The target was a cupin from Streptomyces. Its binding site combined strands, loops and a short stretch of helix.

Target sequence: MHVIATTADDVTTTPNATMTALATPSRGSSELSTWHVDMPAGATGPEHSVSREQVWTLTAGSLEVTCGDRTEKVTAGRTLVLPADAPRRIHAPEAFQAYVAMRADGVVTVTGEDGTRVLPWAR

Starting nanobody sequence: EVQLVESGGGLVQPGGSLRLSCAASGFLFIFAPMSWVRQAPGKGLEWIGRIGFGGKTDYNPSLKSLVTISRDNSKNTLYLQMNSLRAEDTATYYCATSRGYDSIDDLDYWGQGTTVTVSS

Backbone model:
């Protein structure tokens, strides 16, 4: 068993969100990756899909998730399941925090962009 | 915090070429869309173009034949190549990004700009 200490090197910031890696293969897990997301008010990520299922549990604030023509609001204390390969977009009408879990080998594809990309906070 | 620093501006003759650079830090550059914007003296902001994280570019149609946007993710650097420069291209050039991934008109993070003067 591994008890993982979080360090500053575990934090990755993009223009729309900050991710803190928790349990990942480079940090001692083997099958699952977990991380924390902090997304500021007004931020919107790209429309994207991920090759593995993701589970998002919100601990503060709220998010809007759009999948096709359907938009759902998720508030603190709720859990969102995002199926593999389903395109979605995350918007923060107010700042939110969430924990995310995924199989460690998941990769992202952004709509309209070529290629796939590894999630650094999942490795 | 997001930091953007433009460089490469200066004096250039009409018909000349110039490459501007934007050094980025404080965020994961390879996941960020990046934009170039310019402002001529006494004029409003004019969007030049945008490059997404996968390298796809979108340009202002009026400038498309004159500019090329590229990025070097290993150096966290955005580039603007300008060719066949004219006096009307005299402006301060900014790189920018946004907390809204697809935004081109609500850019949240800006560099200080670099000035290009096209003059004989």
């Amino acid at each position: 068993m591994h008890v993982i200490a979080t360090t500053a090197d575990d934090v990755t910031t993009t223009p729309n969100a900050t991710m803190t890696a928790l349990a990942t293969p480079s940090r001692g897990s083997s099958e699952l990756s977990t991380w924390h997301v902090d997304m500021p008010a007004g931020a919107t990520g790209p429309e994207h899909s991920v090759s593995r299922e993701q589970v998002w549990t919100l601990t503060a604030g709220s998010l809007e998730v759009t999948c096709g023509d359907r938009t759902e609001k998720v508030t603190a204390g709720r859990t969102l399941v995002l199926p593999a390969d389903a395109p979605r977009r995350i918007h923060a009408p107010e700042a939110f925090q969430a924990y995310v879990a995924m199989r460690a080998d998941g990769v992202v594809t952004v709509t309209g962009e070529d290629g796939t990309r590894v999630l650094p906070w999942a490795r | 915090e997001v930091q953007l620093v433009e460089s490469g501006g200066g004096l250039v003759q009409p018909g000349g070429s110039l490459r501007l650079s934007c050094a980025a830090s404080g965020f994961l550059f390879i996941f960020a869309p990046m934009s170039w914007v310019r402002q001529a003296p006494g004029k409003g902001l004019e969007w030049i173009g945008r490059i997404g994280f996968g390298g796809k570019t979108d340009y202002n149609p009026s400038l498309k034949s004159l500019v090329t946007i590229s990025r070097d993710n290993s150096k966290n650097t955005l580039y603007l190549q300008m060719n066949s420069l004219r006096a009307e291209d005299t402006a301060t050039y900014y790189c920018a990004t946004s907390r809204g991934y697809d935004s081109i008109d609500d850019l949240d993070y800006w560099g200080q700009g670099t000035t290009v003067t096209v003059s004989s």

All structures and binding changes were computed, and none was checked by measurement. Residues were numbered sequentially along each chain, not by an antibody scheme. Each trial was compared with the template, the best design up to that point.

## Trial 1: Leu28Asp and Phe31Asp

In the binder's CDR1, Leu28 lay against target Thr12 and Pro120 and paired backbones with Thr13, while Phe31 rested on target Arg117, Pro120 and Trp121. Both became aspartate, and the predicted grip loosened. No reliable pose emerged. Small, charged side chains probably suited this largely nonpolar patch poorly.

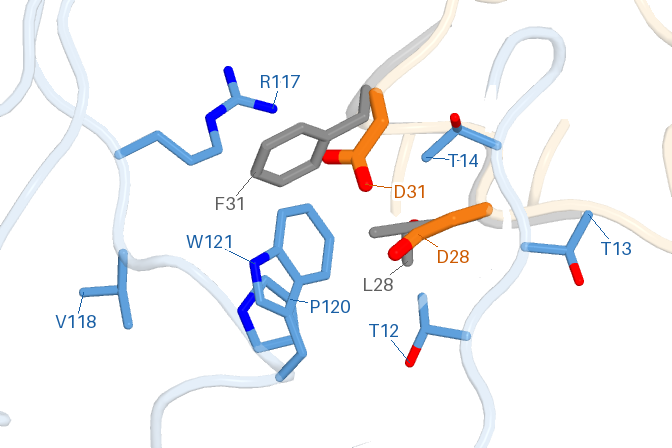
Leu28Asp and Phe31Asp are overlaid on the template pose, with old side chains gray, new ones orange and target residues, including Thr12, Pro120 and Trp121, blue. These views use one predicted model apiece and draw its polar contacts as dashes; a bond that most other predictions lack is treated as absent in the text.

## Trial 2: Gly54Ser and Arg99Pro

The backbone of CDR2 Gly54 hydrogen-bonded to target Glu113. CDR3 Arg99 touched target Ala43 and bonded to the backbones of Ala41 and Thr44. Swapping in serine and proline left a weaker predicted binder, with an uncertain pose. Proline lacks an amide hydrogen and may have disrupted the backbone pairing, although this trial did not separate the substitutions.

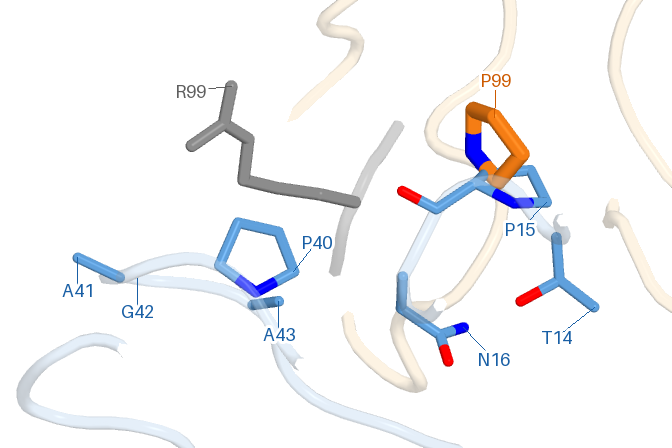
Arg99Pro is overlaid on the template pose near target Ala41, Gly42 and Ala43.

## Trial 3: Lys56Arg and Ser98Gly

CDR2 Lys56 grazed target Gly112 and Glu113, and CDR3 Ser98 grazed target Pro15. With arginine and glycine in their places, the computed outcome was a decline. The variant could not be placed reliably. Glycine may have made CDR3 too flexible, but either substitution could have been responsible.

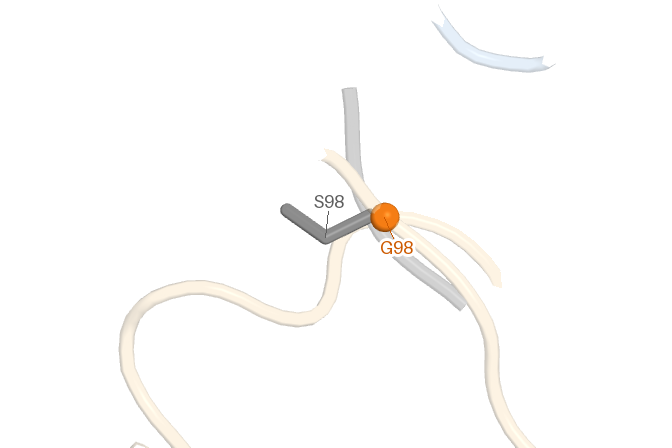
Ser98Gly is overlaid on the template pose, with no target residue close enough to draw.

## Trial 4: Arg50Asn and Ser98Arg

Binder Arg50, in CDR2, and Ser98 made only marginal contact with target Glu113 and Pro15, respectively. For the doubly substituted variant, modelled association was disfavored relative to the template. Its pose was unresolved, and such faint original contacts did not explain the loss.

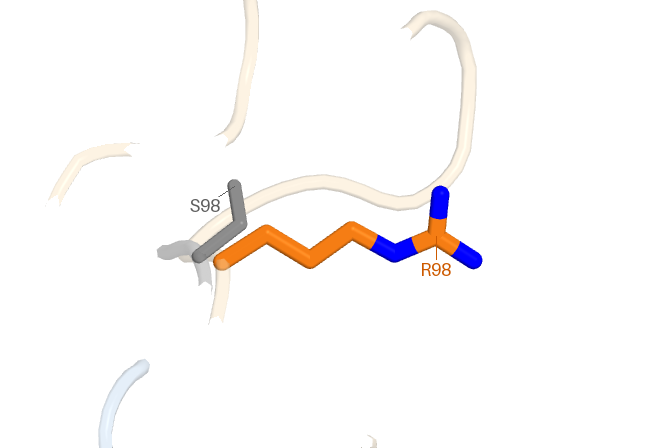
Ser98Arg is shown with no target residue in drawing range.

## Trial 5: Gly54Asp

Aspartate replaced binder Gly54, whose backbone bonded to target Glu113. The variant's predicted grip loosened, and no dependable pose was found. The added carboxylate was plausibly repelled by target Glu113 and Asp114.

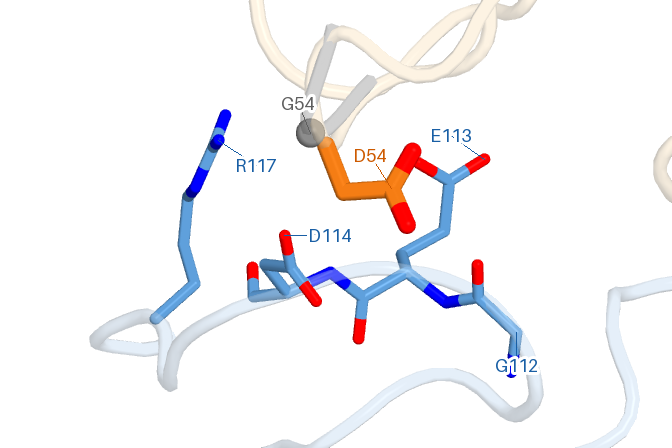
Gly54Asp is overlaid on the template pose beside target Glu113, Asp114 and Arg117.

## Trial 6: Ser98Val

Binder Ser98, at the edge of target Pro15, was altered to valine alone. The modelled hold was thereby weakened, and the pose became uncertain. The shape of CDR3 may have depended on a small polar side chain here.

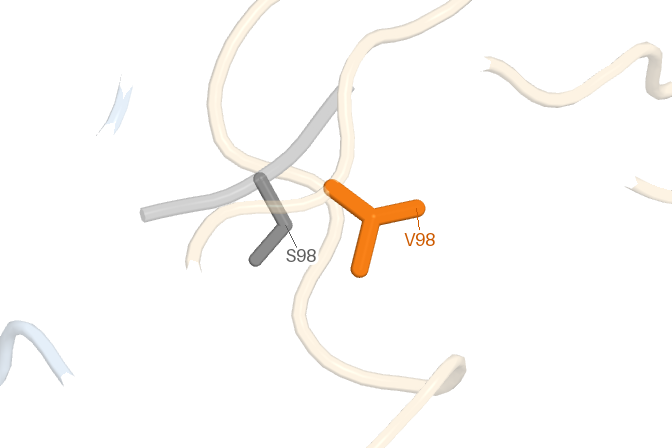
Ser98Val is overlaid on the template pose, with no target residue near enough to show.

## Trial 7: Gly54Ser

Binder Gly54 offered target Glu113 only a backbone hydrogen bond. Swapping in serine alone gave a stronger predicted binder, which became the template. Ser54 kept that bond, added hydrogen bonds to target Glu113 and the Asp114 backbone, and nestled against both residues. A neutral hydroxyl apparently suited this acidic loop where a carboxylate had not. The result also implicated Arg99Pro in the decline of trial 2.

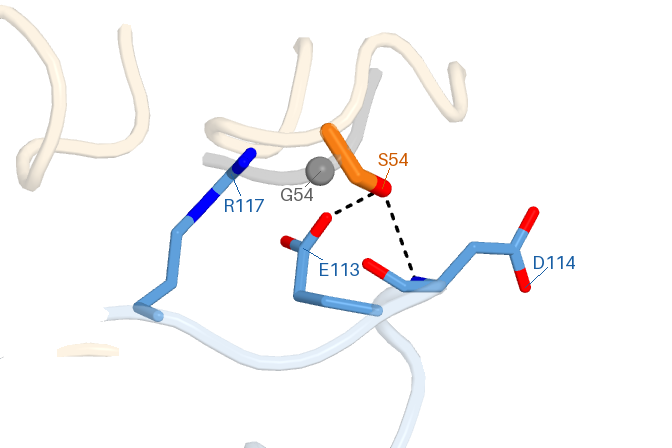
Gly54Ser is shown with target Glu113, Asp114 and Arg117.

## Trial 8: Gly100Asn

CDR3 Gly100, which brushed target Thr44, was changed to asparagine. The computed outcome was an improvement, and the substitution was carried forward. Asn100 hydrogen-bonded to both the backbone and side chain of Thr44. These bonds probably outweighed the loss of packing between binder Phe27 and target Thr14, and between binder Tyr101 and target Val110.

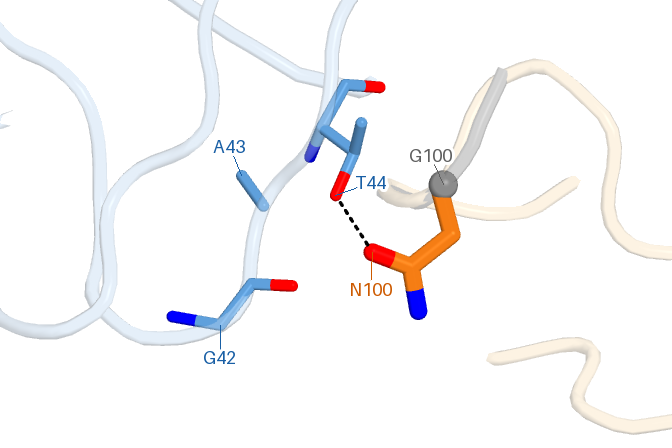
Gly100Asn is shown with target Gly42, Ala43 and Thr44.

## Trial 9: Lys56Arg and Tyr109Asp

In this template, binder Lys56 formed a salt bridge with target Asp114, and CDR3 Tyr109 leaned on target Pro15. With arginine and aspartate substituted, predicted association was strongly disfavored, and no reliable pose remained. Arginine preserved the positive charge, so losing the ring against proline seemed the likelier cause, though neither substitution was tested alone.

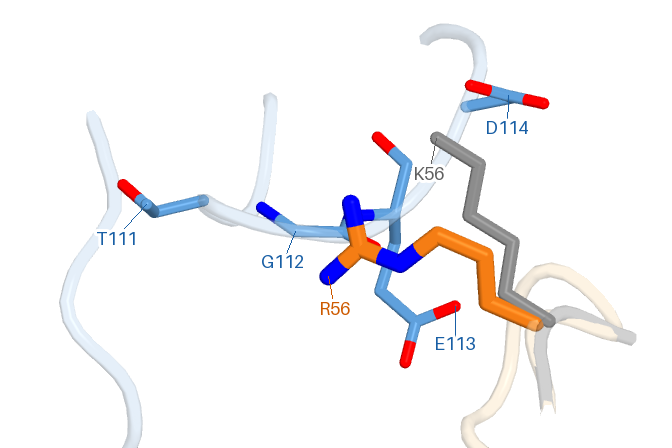
Lys56Arg is overlaid on the template pose near target Gly112, Glu113 and Asp114.

## Trial 10: Gly52Leu

Leucine replaced CDR2 Gly52, which scarcely reached target Glu113. The variant's modelled grip loosened. Leu52 packed against Glu113, but binder Ser54 ceased to. The salt bridge from binder Lys56 to target Asp114 also vanished, as did the bond from binder Asn100 to the target Thr44 backbone. The extra bulk probably displaced more useful contacts.

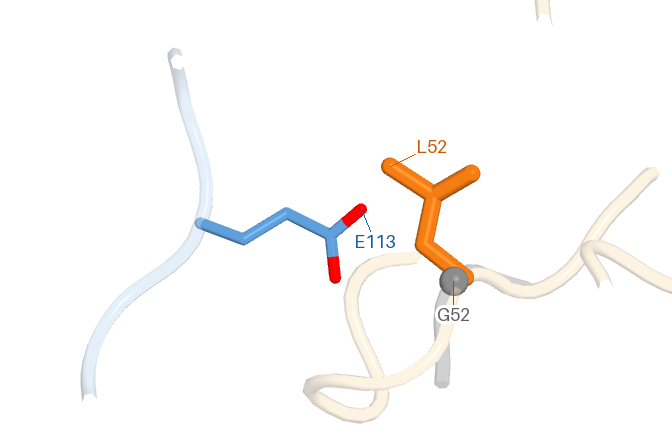
Gly52Leu is shown with target Glu113.

## Trial 11: Phe27His

CDR1 Phe27, which rested on target Pro15, was altered to histidine. The predicted hold was thereby greatly weakened, and the variant could not be positioned with confidence. The smaller, more polar ring was probably a poor partner for the nonpolar face of proline.

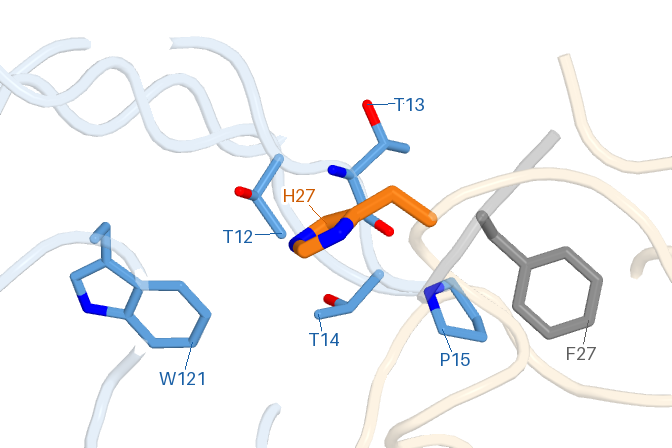
Phe27His is overlaid on the template pose near target Thr13, Thr14 and Pro15.

## Trial 12: Gly55Asn and Asp58Thr

In CDR2, Gly55 skimmed target Glu113, and Asp58 had no persistent target contact. Swapping in asparagine and threonine produced a stronger predicted binder, which became the template. Neither new residue engaged the target steadily, so the contacts did not explain the gain.

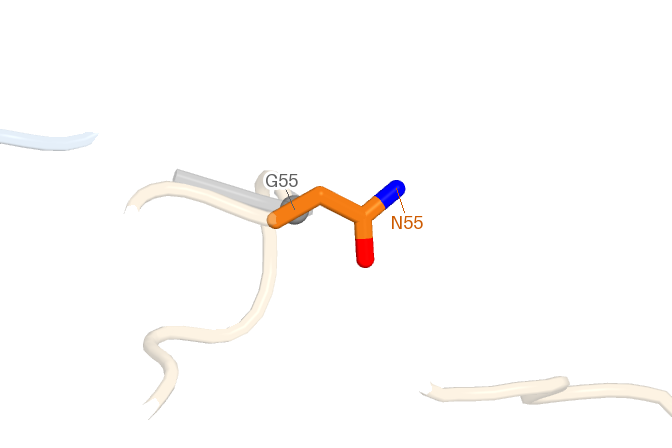
Gly55Asn is shown with no target residue close enough to draw.

## Trial 13: Arg99Leu and Tyr101Gly

Binder Arg99 ran along target Ala41 to Thr44. Binder Tyr101 paired backbones with target Thr44, covered Gly45, Pro46 and Val110, and hydrogen-bonded to Glu113. They became leucine and glycine, and the computed outcome was a steep decline. No dependable pose emerged. Together the substitutions probably removed much of the anchoring by CDR3.

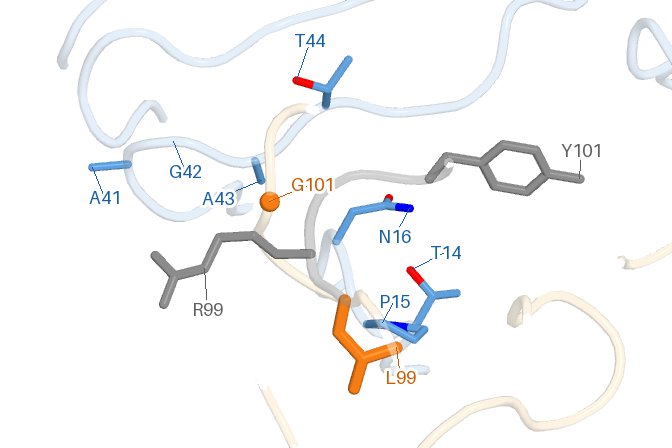
Arg99Leu and Tyr101Gly are overlaid on the template pose near target Pro15 and Ala41 to Thr44.

## Trial 14: Ile30Asp and Leu107Phe

Neither CDR1 Ile30 nor CDR3 Leu107 held a steady target contact in this template. For the binder carrying aspartate and phenylalanine there, predicted association was favored, and both were retained. The new residues also lacked lasting contacts, leaving the gain unexplained and attributable only to the pair.

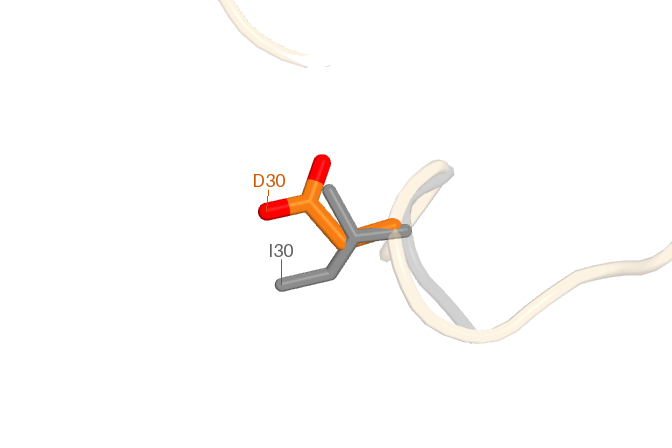
Ile30Asp is shown with no target residue in drawing range.

## Trial 15: Ser98Ile and Arg99Phe

Binder Ser98 grazed target Pro15, while Arg99 lay over target Gly42 and Ala43 and bonded to the Ala41 and Thr44 backbones. With isoleucine and phenylalanine in their places, the modelled grip loosened sharply. The pose was unresolved. The hydrophobic pair may have distorted CDR3 and forfeited polar bonding to the target loop.

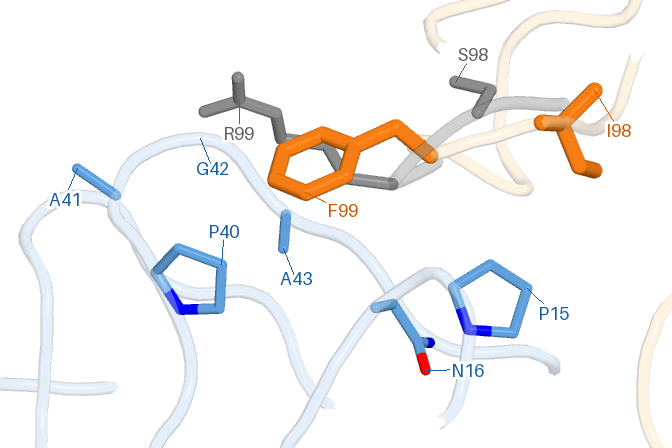
Ser98Ile and Arg99Phe are shown with target Pro15, Asn16 and Pro40 to Ala43.

## Overall result

The best design came from trial 14 and carried Ile30Asp, Gly54Ser, Gly55Asn, Asp58Thr, Gly100Asn and Leu107Phe. It was predicted to bind far better than the starting nanobody, and its interface was modelled with confidence.

Final sequence: EVQLVESGGGLVQPGGSLRLSCAASGFLFDFAPMSWVRQAPGKGLEWIGRIGFSNKTTYNPSLKSLVTISRDNSKNTLYLQMNSLRAEDTATYYCATSRNYDSIDDFDYWGQGTTVTVSS

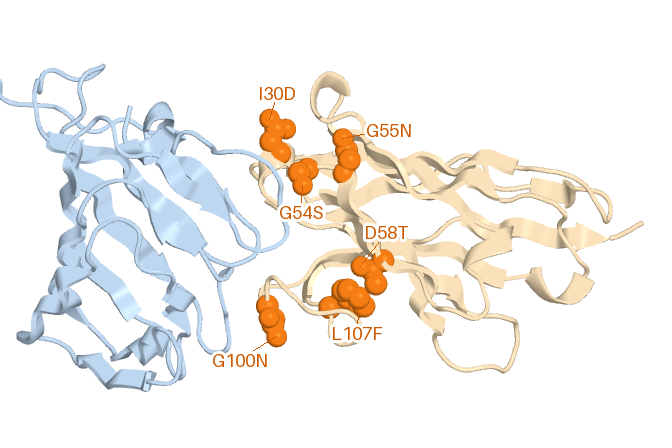
The final complex is shown with the target pale blue, the binder pale orange and side chains that differ from the start as orange spheres.

## What the target wanted from a binder

The predictions favored nonpolar and aromatic cover for the target's prolines. Binder Phe27, Ala32, Thr97 and Tyr109 surrounded target Pro15, and binder Phe31 lay on target Arg117, Pro120 and Trp121. Nearby, binder Leu28 held target Thr12 and Thr13.

At the target's acidic Glu113 and Asp114, they favored a CDR2 with glycine at 52, a small hydroxyl at 54 and a lysine at 56, alongside the ring of Phe53. Along target Ala41 to Pro46, they favored binder Arg99, Asn100 and Tyr101, which combined hydrogen bonding with packing, although Asn100 only packed against Thr44 in the final model. Binder Asp102 supplied a salt bridge to target Arg89.

The predictions argued against bulk at binder position 52, an acid at 54 and histidine at 27. Paired substitutions that put acids at 28 and 31, or removed Tyr101 or Tyr109, also fared poorly, as did every variant that replaced Ser98 or Arg99.